Interviewer: The target is prefoldin subunit alpha from Nanoarchaeota: MEIDYNSLLEEYNAIVNKISELKLIKKILNEFVSQEENFVNIGGMILAKVKILDDKKFLVNVGNRVFIEKNKEEIIKTIDKNIEQLEKKREELENLLRPNQ

The starting nanobody, numbered sequentially, is: QVQLVESGGGLVQAGGSLRLSCAASGSISSLRLWGWYRQAPGKQRELVAAILGNGRTEYADSVKGRFTISRDNAKNTVYLQMNSLKPGDTAVYYCNLFQISGGPAYLYWGQGTQVTVSS

Structure prediction before any mutation:
Amino acid sequence: MEIDYNSLLEEYNAIVNKISELKLIKKILNEFVSQEENFVNIGGMILAKVKILDDKKFLVNVGNRVFIEKNKEEIIKTIDKNIEQLEKKREELENLLRPNQ
Amino acid sequence: QVQLVESGGGLVQAGGSLRLSCAASGSISSLRLWGWYRQAPGKQRELVAAILGNGRTEYADSVKGRFTISRDNAKNTVYLQMNSLKPGDTAVYYCNLFQISGGPAYLYWGQGTQVTVSS
Repeated sequence: MEIDYNSLLEEYNAIVNKISELKLIKKILNEFVSQEENFVNIGGMILAKVKILDDKKFLVNVGNRVFIEKNKEEIIKTIDKNIEQLEKKREELENLLRPNQ
Repeated sequence: QVQLVESGGGLVQAGGSLRLSCAASGSISSLRLWGWYRQAPGKQRELVAAILGNGRTEYADSVKGRFTISRDNAKNTVYLQMNSLKPGDTAVYYCNLFQISGGPAYLYWGQGTQVTVSS
């Protein structure tokens, strides 16, 4: 018996959640513009009014709280590549459930 | 929400046969796997048989050649044909359904049906 349903459940849903997270980040990044008044959440139910100074360069956490500067296009390209890899893994798992292969 | 209801359990003499059924109701996806598990007194629940989306079946070594899992996709029902039953097959049998619906995956369990095999 080679199927572990709990492991499959965890793996599949982790992939789905990560794809959703990455798509949301990409959407927020594409909507982020300078020279407009914006509000930022500073804790729960409090919004602070801000002005975005730069919508072309961002600090990105690359692990262990190390931040490096990347432009918007580099970040989006990395996100798209990660989504593509995760979608491929998702499809491989879905093939176990498909009625006709 | 999916509900699974097992039936077909009972008391049977060693060497006999039983057929378990498990009907699913609710929001049933075409992307699904069925399984049968069993739990004997004082033991952990163990996987007995599985049928994949493409119809491939897998069995625990202890039941190979004696048990057959099958399904009727139109009725949202999975079956377990149990032949050459032994006292060691005495357990509560649970069906389960693993499905992908609306993005995420879900795992559902039935309430179980008792199978008792007398010597």

All structures and effects on binding come from computational predictions, not measurements.

The first candidate puts asparagine in place of the binder's Gly53, whose backbone hydrogen-bonds to target Leu96, and valine in place of Ile100, which touches target Tyr12, Glu94 and Leu97. Is binding enhanced?

Designer: No, predicted binding is greatly diminished, with no reliable pose. Glycine may allow a backbone shape that asparagine strains, but the edits' effects can't be separated.

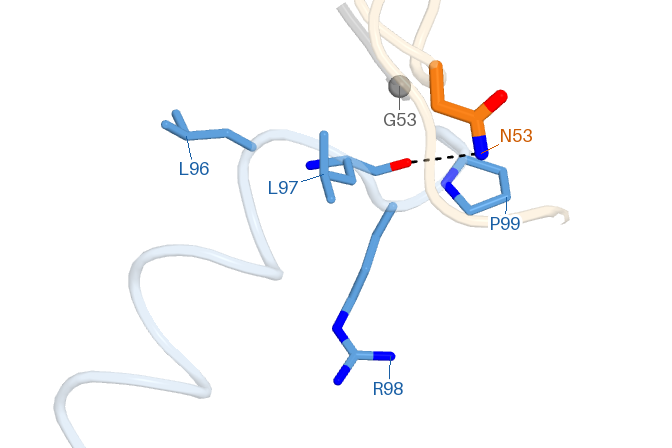
Asparagine (orange) in place of Gly53 (gray), with target Leu96 to Pro99 (blue). In every panel, a dashed line is a polar contact in that particular model; the text counts only contacts that most of the models share.

Interviewer: Binder Ala50 grazes target Ile3 and Tyr5. Does valine in its place cost affinity?

Designer: No, predicted affinity is preserved. Valine rests against Tyr5 without evident benefit, so the starting design remains the current lead.

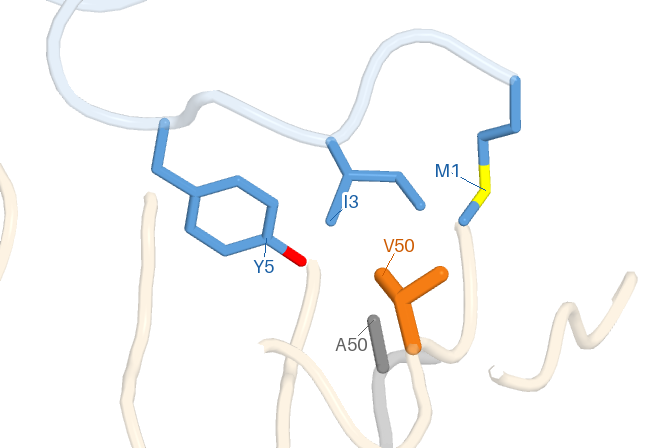
Valine in place of Ala50, with target Met1, Ile3 and Tyr5.

Interviewer: Briefly: valine in place of Leu107, which contacts target Tyr5, and binding?

Designer: Impairs it, in the prediction, and the pose is uncertain. Valine may be too short to reach the ring.

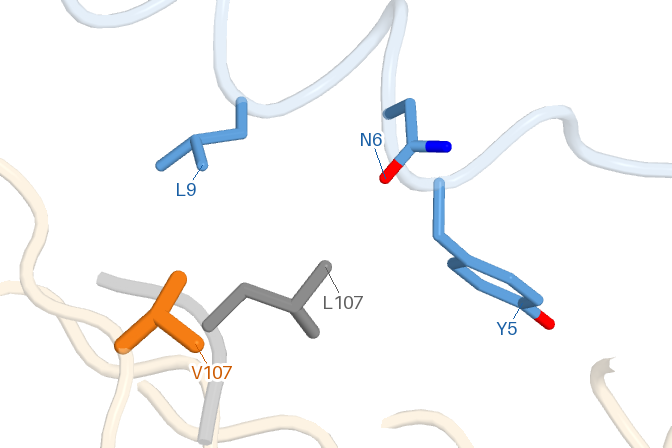
Valine in place of Leu107, with target Tyr5, Asn6 and Leu9.

Interviewer: Take arginine in place of Asn54, backbone-bonded to target Arg98; histidine in place of Tyr59, without steady contact; and leucine in place of Gln99, grazing target Leu97. Is binding enhanced?

Designer: No, modelled binding is sharply diminished. No dependable pose emerges to show which edit is responsible.

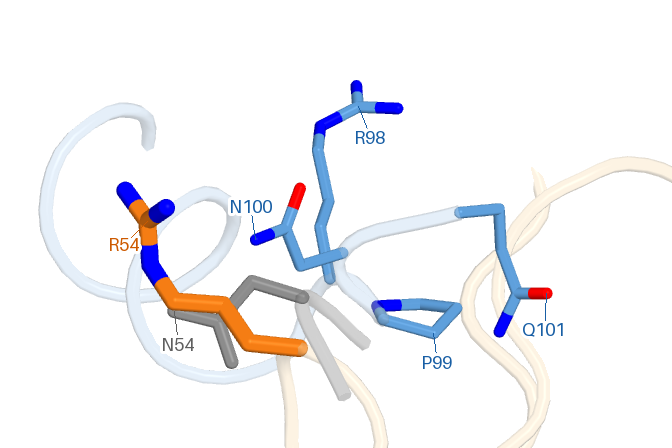
Arginine in place of Asn54, with target Arg98 to Gln101.

Interviewer: Next come isoleucine in place of Leu33, phenylalanine in place of Asn54 and leucine in place of Phe98. On the target, Leu33 and Phe98 share Tyr5 and Leu97, Phe98 also meets Leu8 and Leu9, and Asn54 bonds to Arg98. Is affinity lost?

Designer: Yes, much predicted affinity is lost. The placement is unreliable, leaving the cause open.

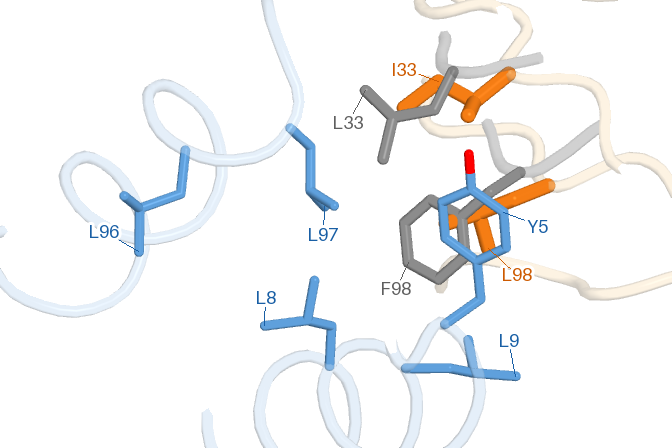
Leucine in place of Phe98 and isoleucine in place of Leu33, with target Tyr5, Leu8 and Leu97.

Interviewer: Leucine in place of Ile100, which lies against target Tyr12, Glu94 and Leu97: the effect on binding?

Designer: It's predicted to impair it, with no settled pose. The two are isomers, so branching near the backbone probably matters.

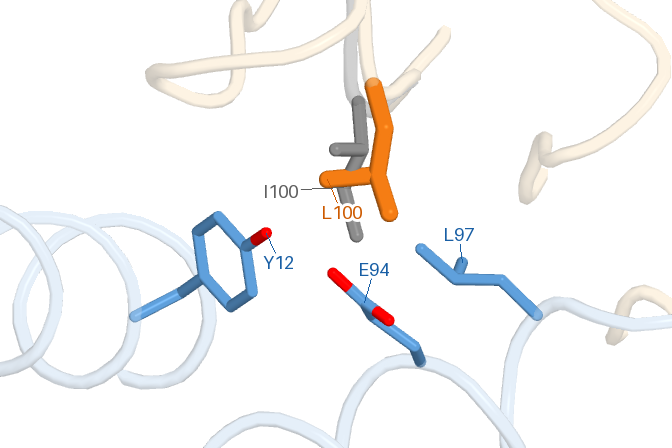
Leucine in place of Ile100, with target Tyr12, Glu94 and Leu97.

Interviewer: Binder Ala105 touches target Tyr12 and bonds through its backbone to Asn13. Does glycine in its place enhance binding?

Designer: No, computed binding is diminished and the pose doubtful. Removing the methyl may cost packing and loosen CDR3.

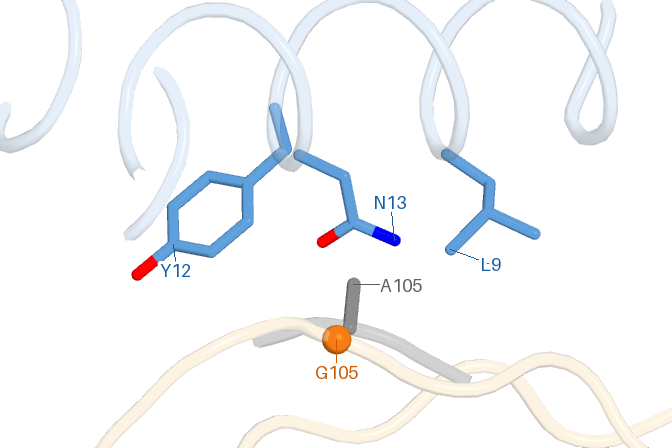
Glycine in place of Ala105, with target Leu9, Tyr12 and Asn13.

Interviewer: Is affinity lost with isoleucine in place of Arg32, which brushes target Leu97, and phenylalanine in place of Leu33, which contacts target Tyr5 and Leu97?

Designer: Yes, the predicted loss is large. The ring might crowd those residues, though no trustworthy pose confirms it.

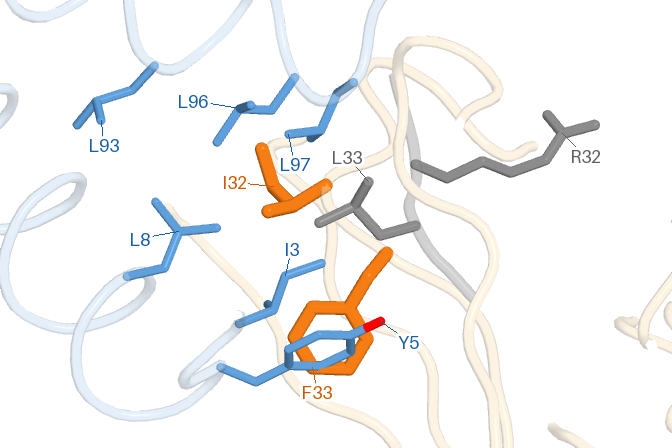
Phenylalanine in place of Leu33 and isoleucine in place of Arg32, with target Tyr5 and Leu97.

Interviewer: Now leucine in place of Arg32, beside target Leu97, and phenylalanine in place of Asn54, bonded to target Arg98. And binding?

Designer: Impaired, the prediction says, with no clear placement. Both edits make polar positions greasy, and either could be responsible.

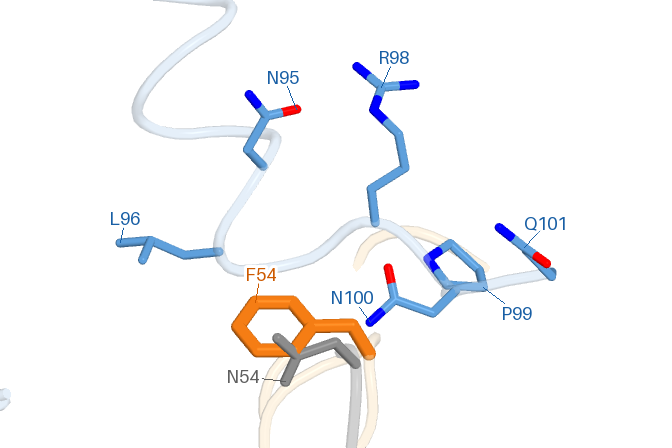
Phenylalanine in place of Asn54, with target Leu96, Arg98 and Asn100.

Interviewer: Consider arginine in place of both Ser30 and Gln99, which skim target Leu97, plus asparagine in place of Glu58, which skims the target's first three residues. Is binding enhanced?

Designer: No, it's expected to be much diminished, and the pose is unresolved. The added positive charge may be unfavorable here.

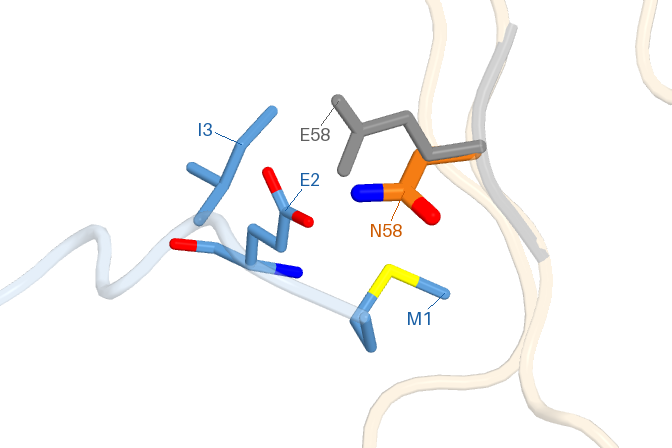
Asparagine in place of Glu58, with target Met1, Glu2 and Ile3.

Interviewer: Binder Phe98 meets target Tyr5, Leu8, Leu9 and Leu97. Does leucine in its place, alone, lose affinity?

Designer: No, it gains predicted affinity and becomes the current lead. Leucine keeps all those contacts except Leu97, and binder Ala50 now rests on target Tyr5. The smaller side chain may let that helix sit closer. The earlier triple's loss therefore probably involves its other edits.

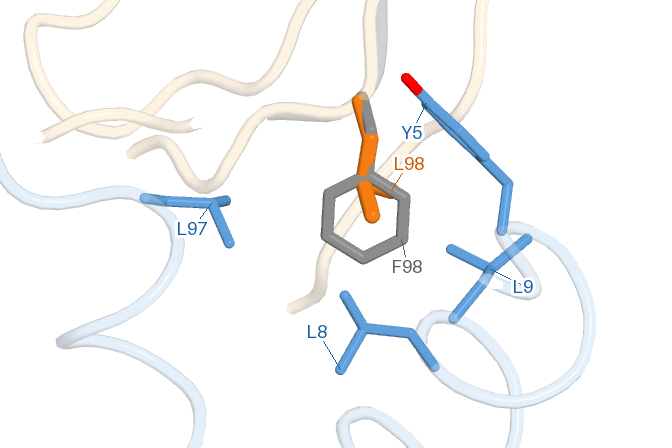
Leucine in place of Phe98, with target Tyr5, Leu8, Leu9 and Leu97.

Interviewer: Next, leucine in place of Ser30, grazing target Leu97 and Pro99; alanine in place of Leu31, against target Leu97 and Arg98; and lysine in place of Gly53, bonded to target Leu96. And binding?

Designer: Severely impaired in the model, with no credible pose. Lost packing at 31 or crowding at 53 could explain it.

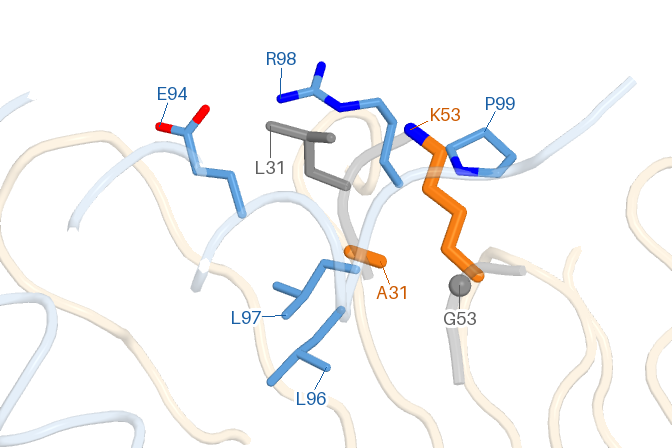
Lysine in place of Gly53 and alanine in place of Leu31, with target Leu96 to Pro99.

Interviewer: Is binding enhanced by just glutamine in place of Gly53, the backbone partner of target Leu96?

Designer: No, predicted binding is greatly diminished and the pose uncertain. This isolates position 53, suggesting that the close backbone approach leaves little room for a side chain.

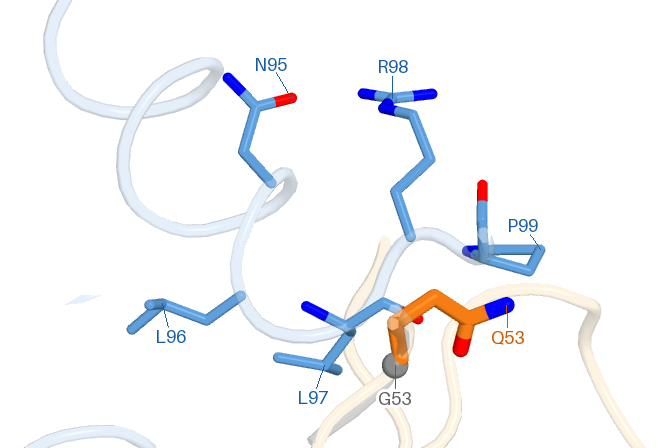
Glutamine in place of Gly53, with target Asn95 to Pro99.

Interviewer: Take tyrosine in place of Leu52, which touches target Ile3, and valine in place of Ile100, which touches target Tyr12, Glu94 and Leu97. Does this candidate lose affinity?

Designer: No, it gains modelled affinity, and both edits join the current lead. Tyrosine spans target Ile3 and Leu96, valine keeps Tyr12 and Leu97, and binder Leu33 now reaches Ile3. The ring plausibly bridges the target's two ends while valine preserves isoleucine's branching, but neither earns the credit alone.

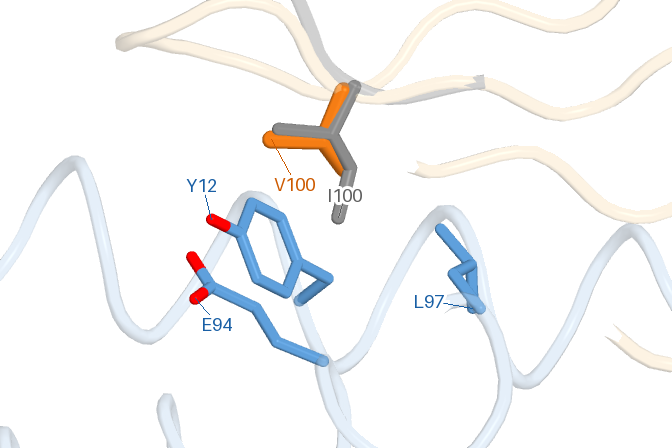
Valine in place of Ile100, with target Tyr12, Glu94 and Leu97.

Interviewer: Now asparagine in place of Gly35, backbone-bonded to target Tyr5; methionine in place of Leu107, against that same tyrosine; and glycine in place of Tyr52, across target Ile3 and Leu96. And binding?

Designer: Heavily impaired, by prediction, without a firm pose. Removing the bridging ring or crowding Tyr5 may be the cause.

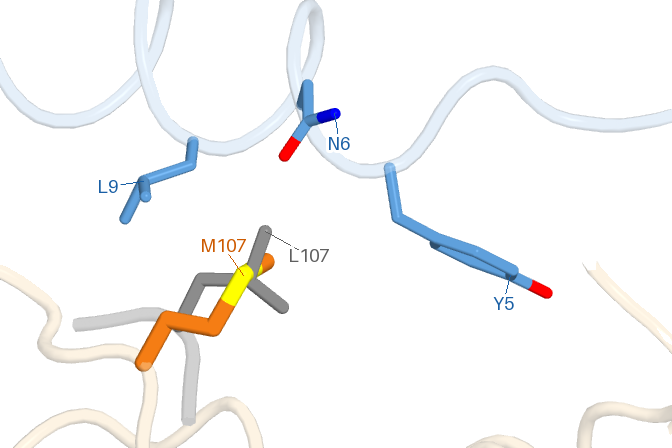
Methionine in place of Leu107, with target Tyr5, Asn6 and Leu9.

Interviewer: Is binding enhanced by lysine in place of Leu31, which contacts target Leu97 and Arg98, with arginine in place of Gly53, bonded to target Leu96?

Designer: No, computed binding is far weaker and the placement unclear. Losing glycine may suffice, though positive charges near Arg98 could contribute.

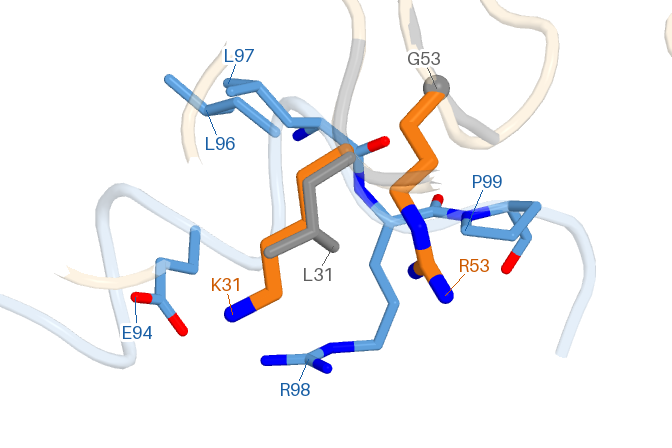
Arginine in place of Gly53 and lysine in place of Leu31, with target Leu96 to Pro99.

Interviewer: Binder Leu33 nestles among target Ile3, Tyr5 and Leu97. Does arginine in its place lose affinity?

Designer: Yes, predicted affinity falls steeply, and no reliable pose remains. This hydrophobic cluster probably can't accommodate a long, charged side chain.

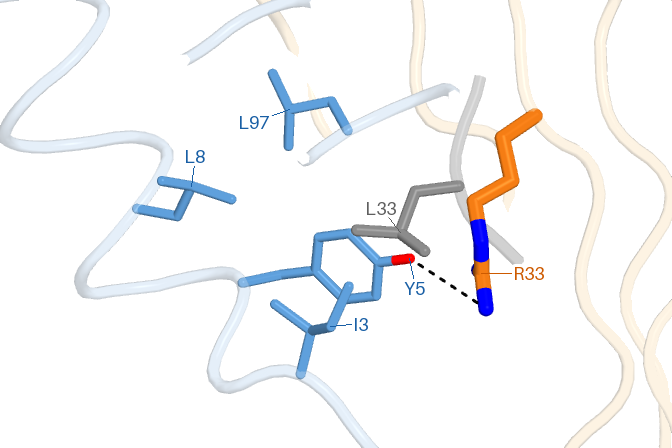
Arginine in place of Leu33, with target Ile3, Tyr5, Leu8 and Leu97.

Interviewer: Consider proline in place of Asn54, backbone-bonded to target Arg98; lysine in place of Arg56, without steady contact; and arginine in place of Pro104, brushing target Tyr12, Asn13 and Val16. And binding?

Designer: Improved, the prediction says, so all three enter the current lead. Pro54 trades the Arg98 bond for packing against target Leu96 and a backbone bond to Asn100. Arg104 hydrogen-bonds to target Asn17, Lys56 finds no steady partner, and binder Glu58 stops packing against target Ile3. Proline may brace CDR2 while arginine extends the interface, but their shares are unknown.

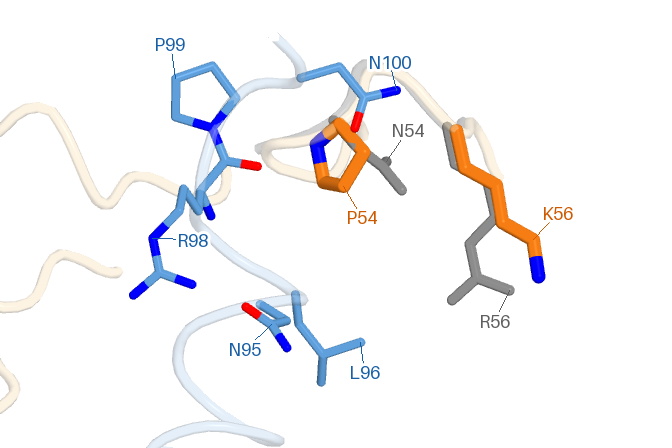
Proline in place of Asn54 and lysine in place of Arg56, with target Leu96, Arg98 and Asn100.

Interviewer: Does tryptophan in place of Arg104, the partner of target Asn17, enhance binding?

Designer: No, modelled binding is greatly diminished, with no convincing pose. The bulky ring probably forfeits that hydrogen bond and fits poorly against the helix.

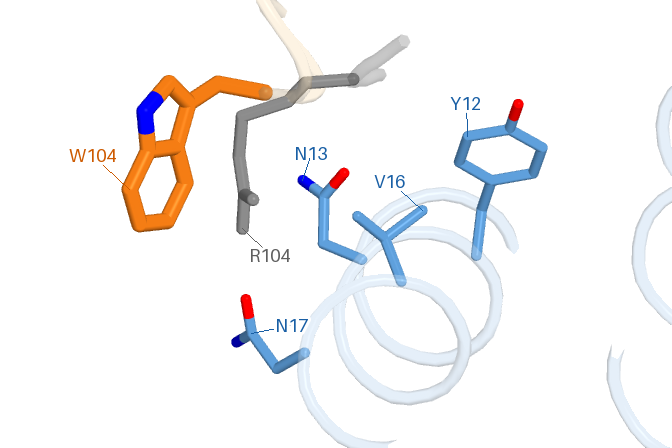
Tryptophan in place of Arg104, with target Tyr12, Asn13, Val16 and Asn17.

Interviewer: Which design is best overall?

Designer: The current lead, carrying Tyr52, Pro54, Lys56, Leu98, Val100 and Arg104. Its interface is confidently modelled, and it's predicted to bind far better than the start: QVQLVESGGGLVQAGGSLRLSCAASGSISSLRLWGWYRQAPGKQRELVAAIYGPGKTEYADSVKGRFTISRDNAKNTVYLQMNSLKPGDTAVYYCNLLQVSGGRAYLYWGQGTQVTVSS

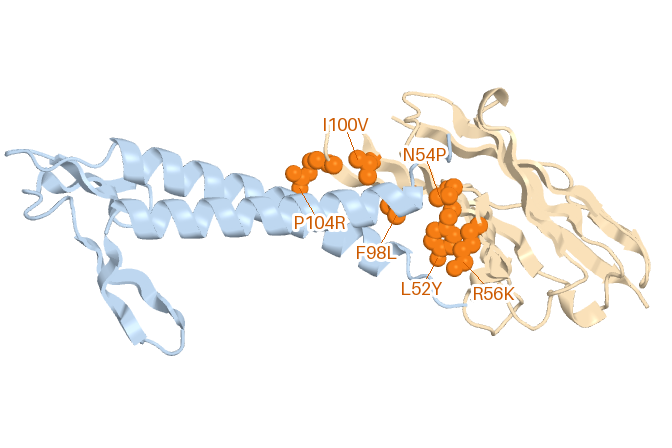
The final complex, with the target pale blue, the binder pale orange and changed side chains as orange spheres.

Interviewer: What does this target want from a binder?

Designer: The predictions favor closely fitted hydrophobic side chains around target Tyr5 and Leu97: leucines at binder positions 31, 33, 98 and 107, and valine or isoleucine at 100. They favor keeping binder Gly53 and Ala105, whose backbones bond to target Leu96 and Asn13, while the backbones of binder Trp34 and Gly35 hold target Tyr5. The binder's bridging Tyr52, rigid Pro54 and long, polar Arg104 also look suitable, though each arrives with other edits.

They disfavor replacing the glycine at 53, arginine at 33, tryptophan at 104, leucine at 100, and trimming the side chains at 105 or 107.